Designing a nanobody against a cupin domain protein

How can a nanobody grip a surface that mixes greasy side chains with polar groups and backbone, spread across strands and loops? It must cover the nonpolar patches while giving buried polar atoms new partners in place of water. The target here is a cupin domain-containing protein from Pseudomonadota. All structures and outcomes come from computer predictions of the interface, not from measurement.

Target sequence: MKALTMRFDANDCLHLGADLSVSRGSNASPFHGFAGFTFTPVSMAGDAPHGGEMHPDGDEILYVVAGRIAVTLELDEVQTIEVGPGQGLIVPRGVWHKVHVLAPAEMVTLSPGPKLEFRAPR

Starting nanobody: QVQLVESGGGLVQAGGSLRLSCAASGFTSPPIISAWYRQAPGKEREWVAAIFGGGDITRYADSVKGRFTISRDNAKNTVYLQMNSLKPEDTAVYYCNVWGFGRSRTLGNYWGQGTQVTVSA

A model of the two together, with the target as the first chain:
Amino acid sequence: MKALTMRFDANDCLHLGADLSVSRGSNASPFHGFAGFTFTPVSMAGDAPHGGEMHPDGDEILYVVAGRIAVTLELDEVQTIEVGPGQGLIVPRGVWHKVHVLAPAEMVTLSPGPKLEFRAPR
Amino acid sequence: QVQLVESGGGLVQAGGSLRLSCAASGFTSPPIISAWYRQAPGKEREWVAAIFGGGDITRYADSVKGRFTISRDNAKNTVYLQMNSLKPEDTAVYYCNVWGFGRSRTLGNYWGQGTQVTVSA
Repeated sequence: MKALTMRFDANDCLHLGADLSVSRGSNASPFHGFAGFTFTPVSMAGDAPHGGEMHPDGDEILYVVAGRIAVTLELDEVQTIEVGPGQGLIVPRGVWHKVHVLAPAEMVTLSPGPKLEFRAPR
Repeated sequence: QVQLVESGGGLVQAGGSLRLSCAASGFTSPPIISAWYRQAPGKEREWVAAIFGGGDITRYADSVKGRFTISRDNAKNTVYLQMNSLKPEDTAVYYCNVWGFGRSRTLGNYWGQGTQVTVSA
């Protein structure tokens, strides 16, 4: 069967299946809920209210197109890494992290699913 | 335009119950995080409870754990806070908060205007 080609934009998210297929995802769960990866373009003007997030099912990619973020990761030692335009960050499976917006950001996330854990808002 | 409308506040005696509602409109998808905050006179706003949109994940501040329950009705796009065993220290303006995608598809924090809860001794 011939692969479907289609333009998408920041209002779309995509599911990347374990079989390497790509299909349109659901805006209802742009960062979780699919057993595979969800590719999501994101405009972030400010920090999420939660106290941190963690993906138990796989590694996550954050890639910044414009703006700047700082990601605090609870590795063996807590690290804070700034990510600017043209840069990305791999967030390892099971690592609690928090994204801080230093300048309003346009970015892409590849989030593994189906699970996503959150800490209480601050 | 995004709109959050709280209701259900009022005056109640200690030990009583109230149920707050937050009706949400204008979002392009279900909220990712819905939460309740409160602010007592002369104090900083504090977080009370949160529910995460796509899952059955709920979290509570220690001061309300076991007494308050956050829930949502997806069909009505409404988030609830059931408040039981109310105490005078629960007296505050309660605010609905949503983290989600508005009309511009920009992920942001949206706030309601608040509803007053007063618990008398």

Numbering runs sequentially along each chain, without an antibody scheme. Residues belong to the nanobody unless marked as the target's. Each mutant is made from, and compared with, the best design so far, initially the starting nanobody.

Could I33E/I57S/F101Y/G102D boost binding, given that Ile33 in CDR1 touches target His50, Phe101 in CDR3 touches target Pro30, and the other sites contribute little contact? No, predicted binding falls. Glu33 still meets target His50, but Tyr101 only grazes the target, and Ser57 and Asp102 find no steady partner. Added polarity without hydrogen bonds from these residues may be the cost.

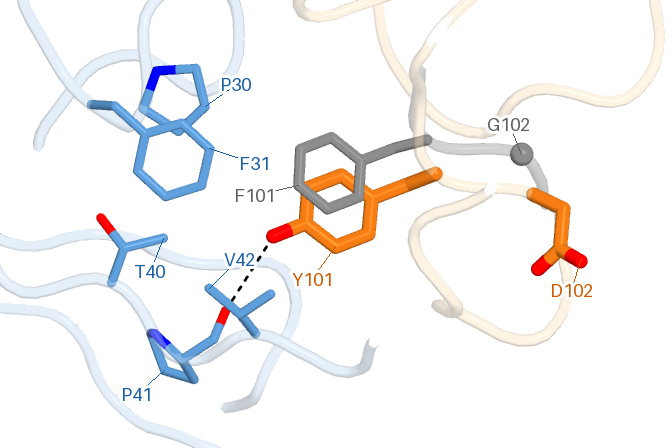
F101Y and G102D near target Pro30, Phe31 and Val42, with old side chains gray, new ones orange and target residues blue. Only one of the repeated predictions is pictured each time, with dashes for its possible hydrogen bonds; the description keeps to bonds found in a majority of the models.

Which way does affinity move with G54A/R59T/R105S, when Gly54 skims the target, Arg59 in CDR2 hydrogen-bonds to the backbone of target Phe118, and Arg105 in CDR3 bonds to target Asn27? Downward, by prediction. Ser105 bonds to target Asn11 instead, Ala54 adds little, and Thr59 loses the backbone bond, probably because it is too short.

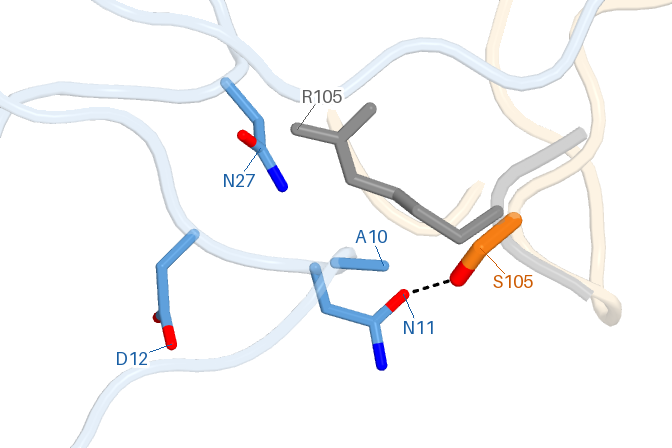
R105S beside target Asn11 and Asn27.

Does F52H/L107I compromise binding, where Phe52 in CDR2 rests on target Phe118 and Leu107 in CDR3 covers target Phe31, Val42 and Met44? Yes, it is predicted to. His52 keeps its partner, and Ile107 retains a backbone hydrogen bond with target Ser43, but of that nonpolar patch it covers only Val42. Branching nearer the backbone may fit less well.

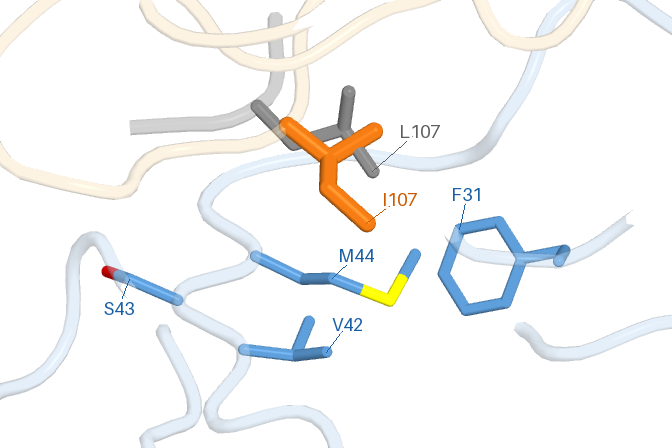
L107I with target Phe31, Val42, Ser43 and Met44.

Is P30S/F52N a stronger or weaker binder, given that Pro30 in CDR1 lies against target Ala28 and Phe52 against target Phe118? Stronger, in the model, and both substitutions carry forward. Ser30 forms a backbone hydrogen bond with target Asn27, Asn52 keeps its partner, and Phe101 gains target Thr40 and Val42. Removing proline frees a backbone NH and may let the loop settle closer, though neither change is tested alone.

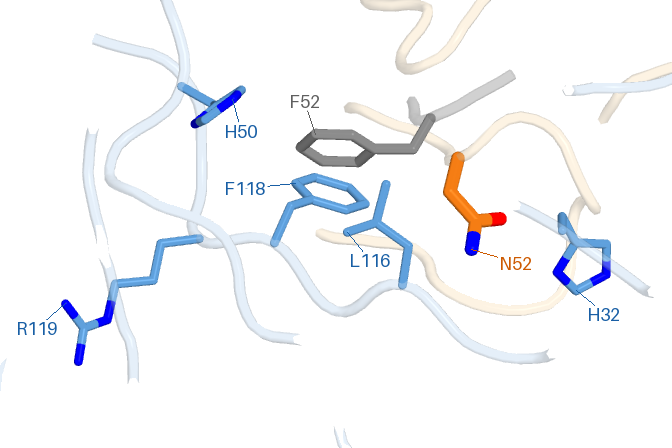
F52N near target His50 and Phe118.

Ile33 now touches target His50 and Phe118, Asn52 touches target Phe118, and Gly54 and Thr106 make glancing contact. What is the verdict on I33M/N52F/G54Y/T106V: tighter, looser or the same? Tighter, as computed, making this the best design so far. Met33 spans target Pro49, His50 and Pro121, the restored Phe52 meets target His50 and Phe118, and Tyr54 reaches target His32. Val106 stays peripheral. Flexible methionine and the aromatic rings plausibly cover this ring-rich surface more fully.

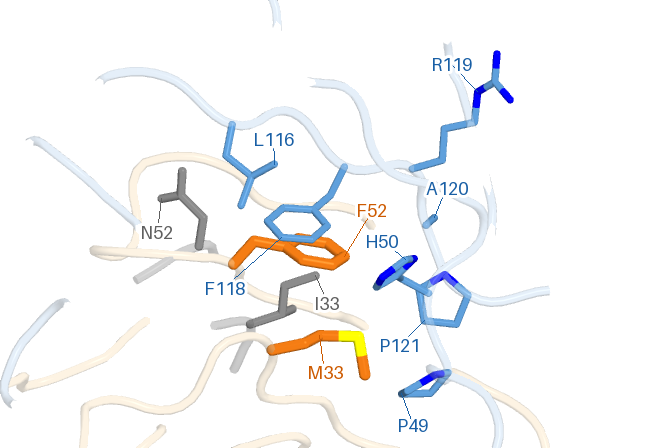
N52F and I33M among target Pro49, His50, Phe118 and Pro121.

How does I57S/R103T/R105H affect recognition, when Ile57 grazes the target, Arg103 has no steady partner and Arg105 touches target Ala10? Predicted recognition improves, and the whole set is kept. His105 retains target Ala10, lies along target Pro41, Val42 and Ser43, pairs backbones with that serine and hydrogen-bonds to target Glu106. Tyr54 also gains target Pro114 and Lys115. Since Ser57 and Thr103 make no lasting contact, the compact, polar histidine ring is the likeliest contributor.

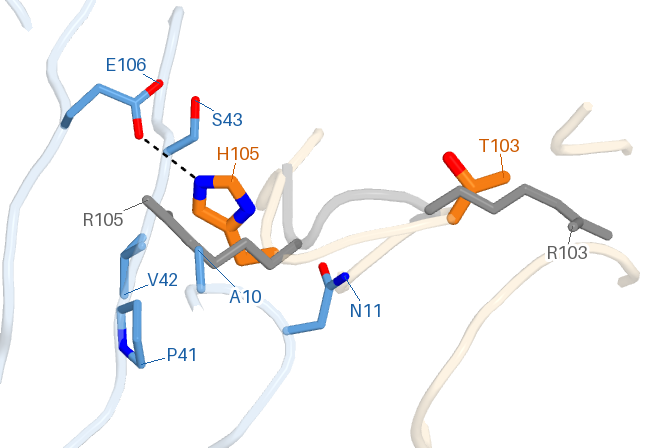
R105H and R103T near target Ala10, Pro41, Ser43 and Glu106.

Could S29T/I32V/F52E/S104D boost binding, where Ser29 skims the target, Ile32 covers target Phe31 and Phe118, Phe52 meets target His50 and Phe118, and Ser104 bonds to target Asn11? No, predicted binding drops sharply. Thr29 and Val32 reach target Pro30, but Glu52 loses target His50 and Asp104 loses its hydrogen bond. Placing a carboxylate against target Phe118 probably carries a steep cost in shed water.

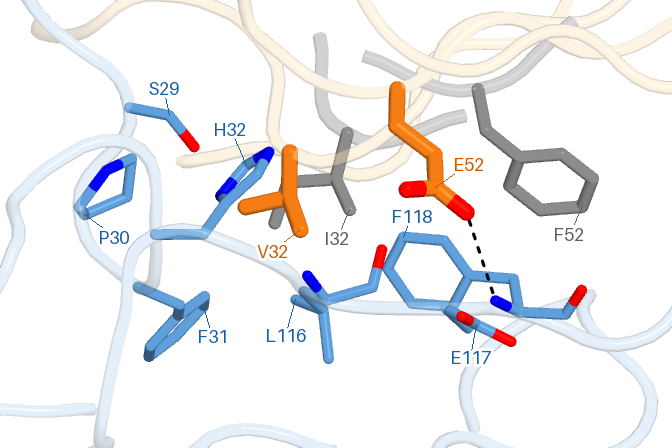
I32V and F52E near target Phe31, His32 and Phe118.

Which way does affinity move with S29F/R59I/L107T, which replaces a lightly touching serine, the arginine bonded to target Phe118 and the leucine on target Phe31, Val42 and Met44? Far downward, the model says. Phe29 gains target Cys13, Asn27 and Pro30, but Ile59 cannot make the side-chain hydrogen bond, and Thr107 bonds to target Ser43 while leaving the nonpolar patch. Tyr54 also shifts off its partners. The new packing apparently cannot repay these losses.

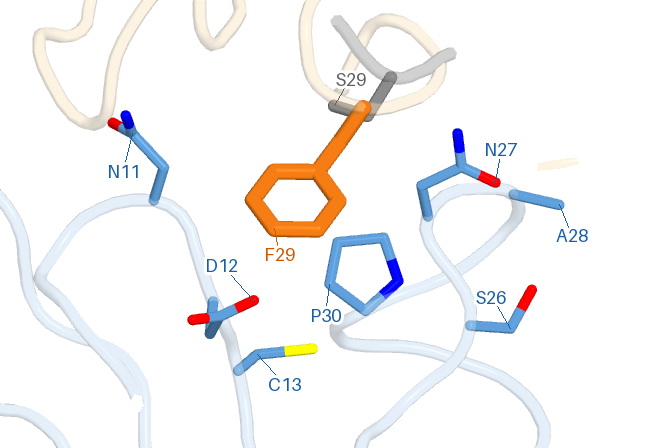
S29F beside target Cys13, Asn27 and Pro30.

Arg59 touches target Phe118 and Ala120, Phe101 covers target Pro30, Phe31 and Val42, Val106 grazes target Ser43, and Leu107 fills its patch. Does R59G/F101W/V106H/L107V compromise binding? Yes, modelled binding weakens. His106 gains a hydrogen bond to target Ser43, but Gly59 loses contact, and both Trp101 and Val107 keep target Val42 while missing target Phe31. Uncovering that ring may contribute.

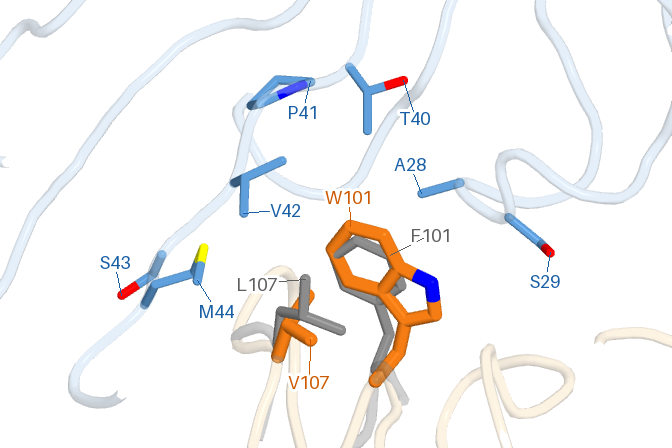
F101W and L107V near target Thr40, Val42 and Met44.

Is Y54P/F101Y/H105R/L107G stronger or weaker, given Tyr54 on target His32, Pro114 and Lys115, His105 bonded to target Glu106, and Phe101 and Leu107 sharing target Phe31 and Val42? Weaker, by prediction. Pro54 trades target Pro114 and Lys115 for Leu116 and Phe118, and Tyr101 loses target Pro30. Arg105 bonds to target Asn11, Asp12 and Asn27 instead of Glu106, while Gly107 keeps only its backbone bond. The extra polar contacts seem not to replace the lost packing.

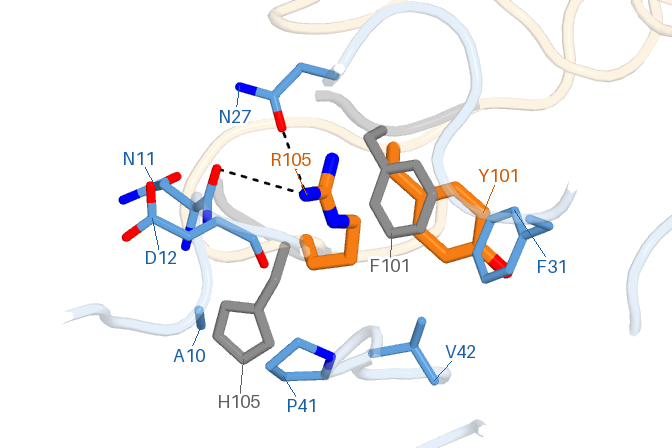
H105R and F101Y with target Asn11, Asp12, Asn27, Phe31 and Val42.

Is S30H/A50V/R59G/L107P tighter, looser or the same, when Ser30, Arg59 and Leu107 bond to the backbones of target Ala28, Phe118 and Ser43, respectively, and Ala50 touches target Pro121? Much looser, as computed. Val50 adds target Ala120, but His30, Gly59 and Pro107 all lose steady contact. Proline has no backbone NH, which probably disrupts pairing with the target strand.

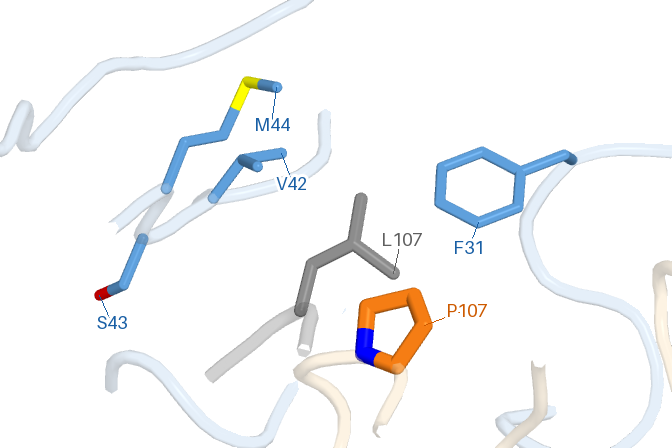
L107P beside target Phe31, Val42, Ser43 and Met44.

Ser30 bonds to target Ala28, Tyr54 reaches target His32, Pro114 and Lys115, and His105 and Leu107 line the strand around target Ser43. What does S30G/Y54N/H105R/L107A do to recognition? Predicted recognition suffers badly. Gly30 and Asn54 bond to target Asn27 and Ser29, respectively, but Arg105 retains only target Ala10, and Ala107 only its backbone bond. Much of the strand's cover is gone, a likely cause.

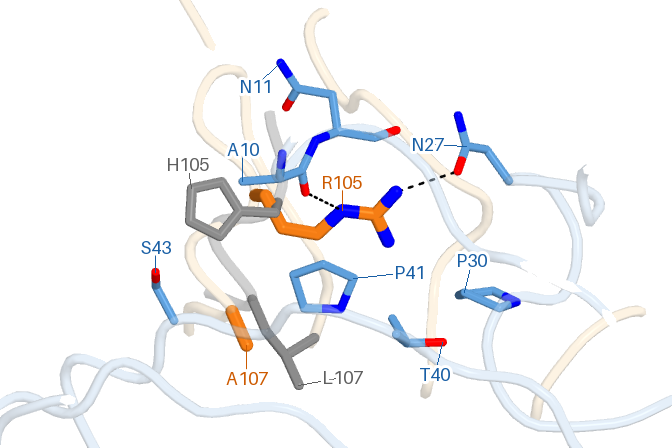
H105R and L107A near target Ala10, Pro41 and Ser43.

Could S29K/F52L/L107F boost binding, with Ser29 at the interface's edge, Phe52 on target His50 and Phe118, and Leu107 on target Phe31, Val42 and Met44? No, a large loss is predicted. Phe107 keeps all of leucine's partners and Lys29 bonds to the backbone of target Asn11. Leu52 loses target His50, and Tyr54 leaves target Pro114 and Lys115, but the contacts do not clearly explain so large a drop.

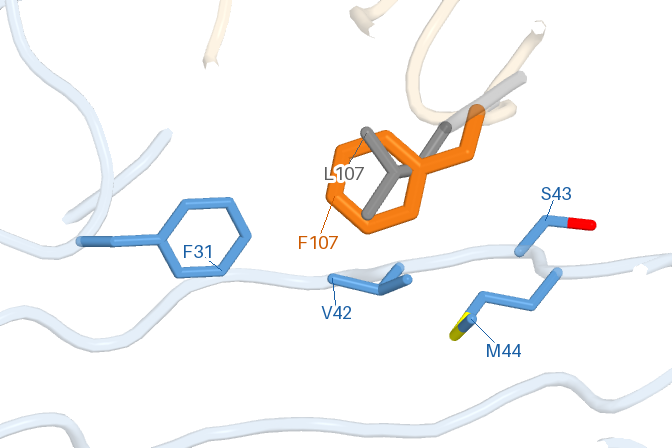
L107F with target Phe31, Val42, Ser43 and Met44.

Which way does affinity move with S30F/A50Y/H105V/L107S, where Ser30 bonds to target Ala28, Ala50 touches target Pro121, and His105 and Leu107 pair with target Ser43? Steeply downward, in the prediction. The model finds no reliable binding arrangement, so new contacts cannot be read. Crowding at the small residues and lost packing along the strand are both possible.

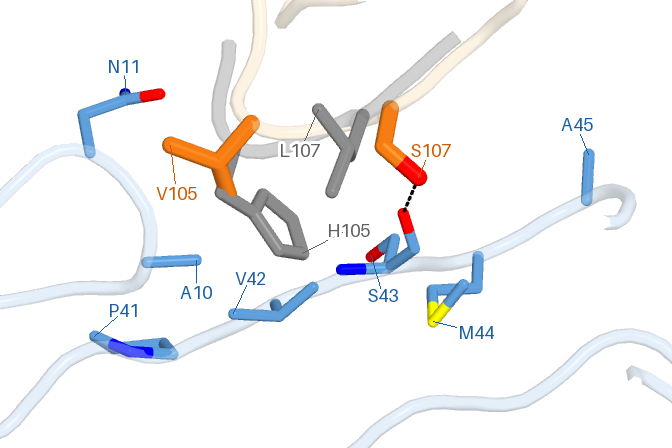
H105V and L107S near target Pro41, Val42, Ser43 and Met44.

Does T28S/I32Q/Y54A/F101Y compromise binding, when Thr28 grazes target Asn27, Ile32 and Phe101 share target Phe31, and Tyr54 lies on target His32, Pro114 and Lys115? Yes, computed binding declines. Ser28 changes little, but Gln32 keeps only target Phe118, Ala54 loses contact, and Tyr101 makes only light contact. The area around target Phe31 seems to prefer nonpolar partners.

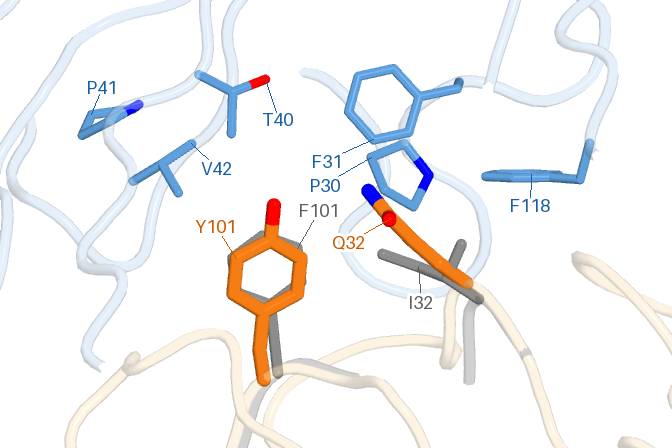
F101Y and I32Q near target Phe31, Val42 and Phe118.

Is Y54M/R59W/W99L stronger or weaker, given Tyr54 against target His32, Arg59 bonded to target Phe118, and Trp99 in CDR3 across target Ala48, Pro49 and His50? Far weaker, by prediction. Met54 finds no steady partner, Trp59 touches target Ala120 without the hydrogen bond, and Leu99 loses target His50. Hydrophobicity alone apparently cannot replace shape and hydrogen bonding.

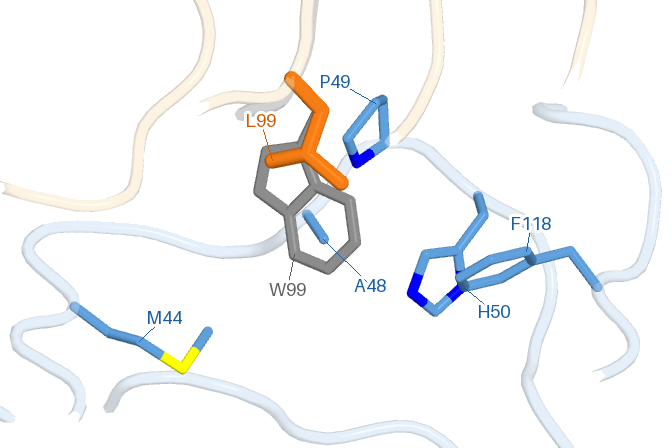
W99L beside target Ala48, Pro49 and His50.

Phe52 and Tyr54 meet target His50 and His32, respectively, His105 bonds to target Glu106, and Val106 grazes target Ser43. What is the verdict on F52Y/Y54G/H105R/V106Y? Looser, in the model. Arg105 forms a salt bridge with target Glu106, and Tyr106 rests on target Ser43 and Ala45. However, Arg105 misses target Pro41 and Val42, Tyr52 loses target His50, and Gly54 hardly makes contact. The lost packing probably outweighs the charge pair.

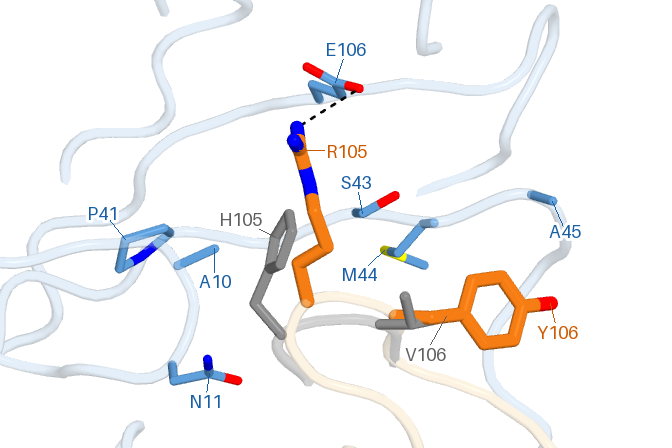
H105R and V106Y near target Ala10, Ser43, Ala45 and Glu106.

The best design overall carries P30S/I33M/G54Y/I57S/R103T/R105H/T106V, with Phe52 restored. It is predicted to bind far better than the start, through a confidently modelled interface.

Final nanobody: QVQLVESGGGLVQAGGSLRLSCAASGFTSSPIMSAWYRQAPGKEREWVAAIFGYGDSTRYADSVKGRFTISRDNAKNTVYLQMNSLKPEDTAVYYCNVWGFGTSHVLGNYWGQGTQVTVSA

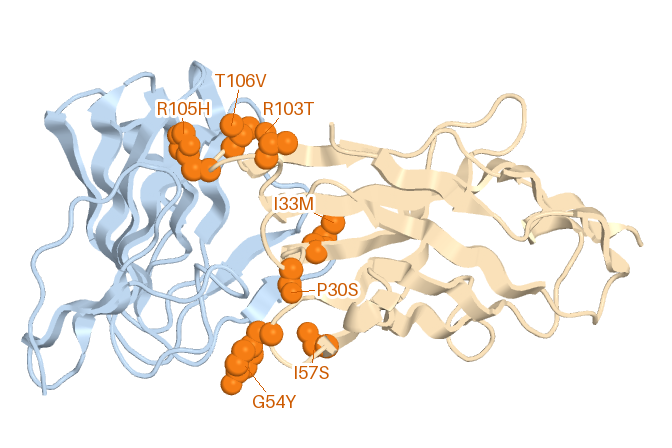
The final complex, with the target pale blue, the nanobody pale orange and side chains that differ from the start as orange spheres.

What does this target want from a binder? Substitutions always come in groups, so individual preferences remain inferences. Along the target strand from Pro41 to Met44, the predictions favor His105 and Leu107, which combine backbone pairing with close packing, while nonpolar Ile32 and Phe101 cover target Phe31. Around target Pro49, His50, Phe118 and Pro121, they favor flexible Met33, small Ala50, and aromatic Trp47, Phe52 and Trp99, with Tyr54 extending to target His32, Pro114 and Lys115. Ser30, Arg59 and Ser104 supply hydrogen bonds to target Ala28, Phe118 and Asn11, respectively.

The predictions argue against replacing Leu107 or Arg59, giving up the ring at 54, returning arginine to 105, or putting acids against the target's ring-rich surface. New polar contacts seldom appear to repay the loss of well-fitted packing.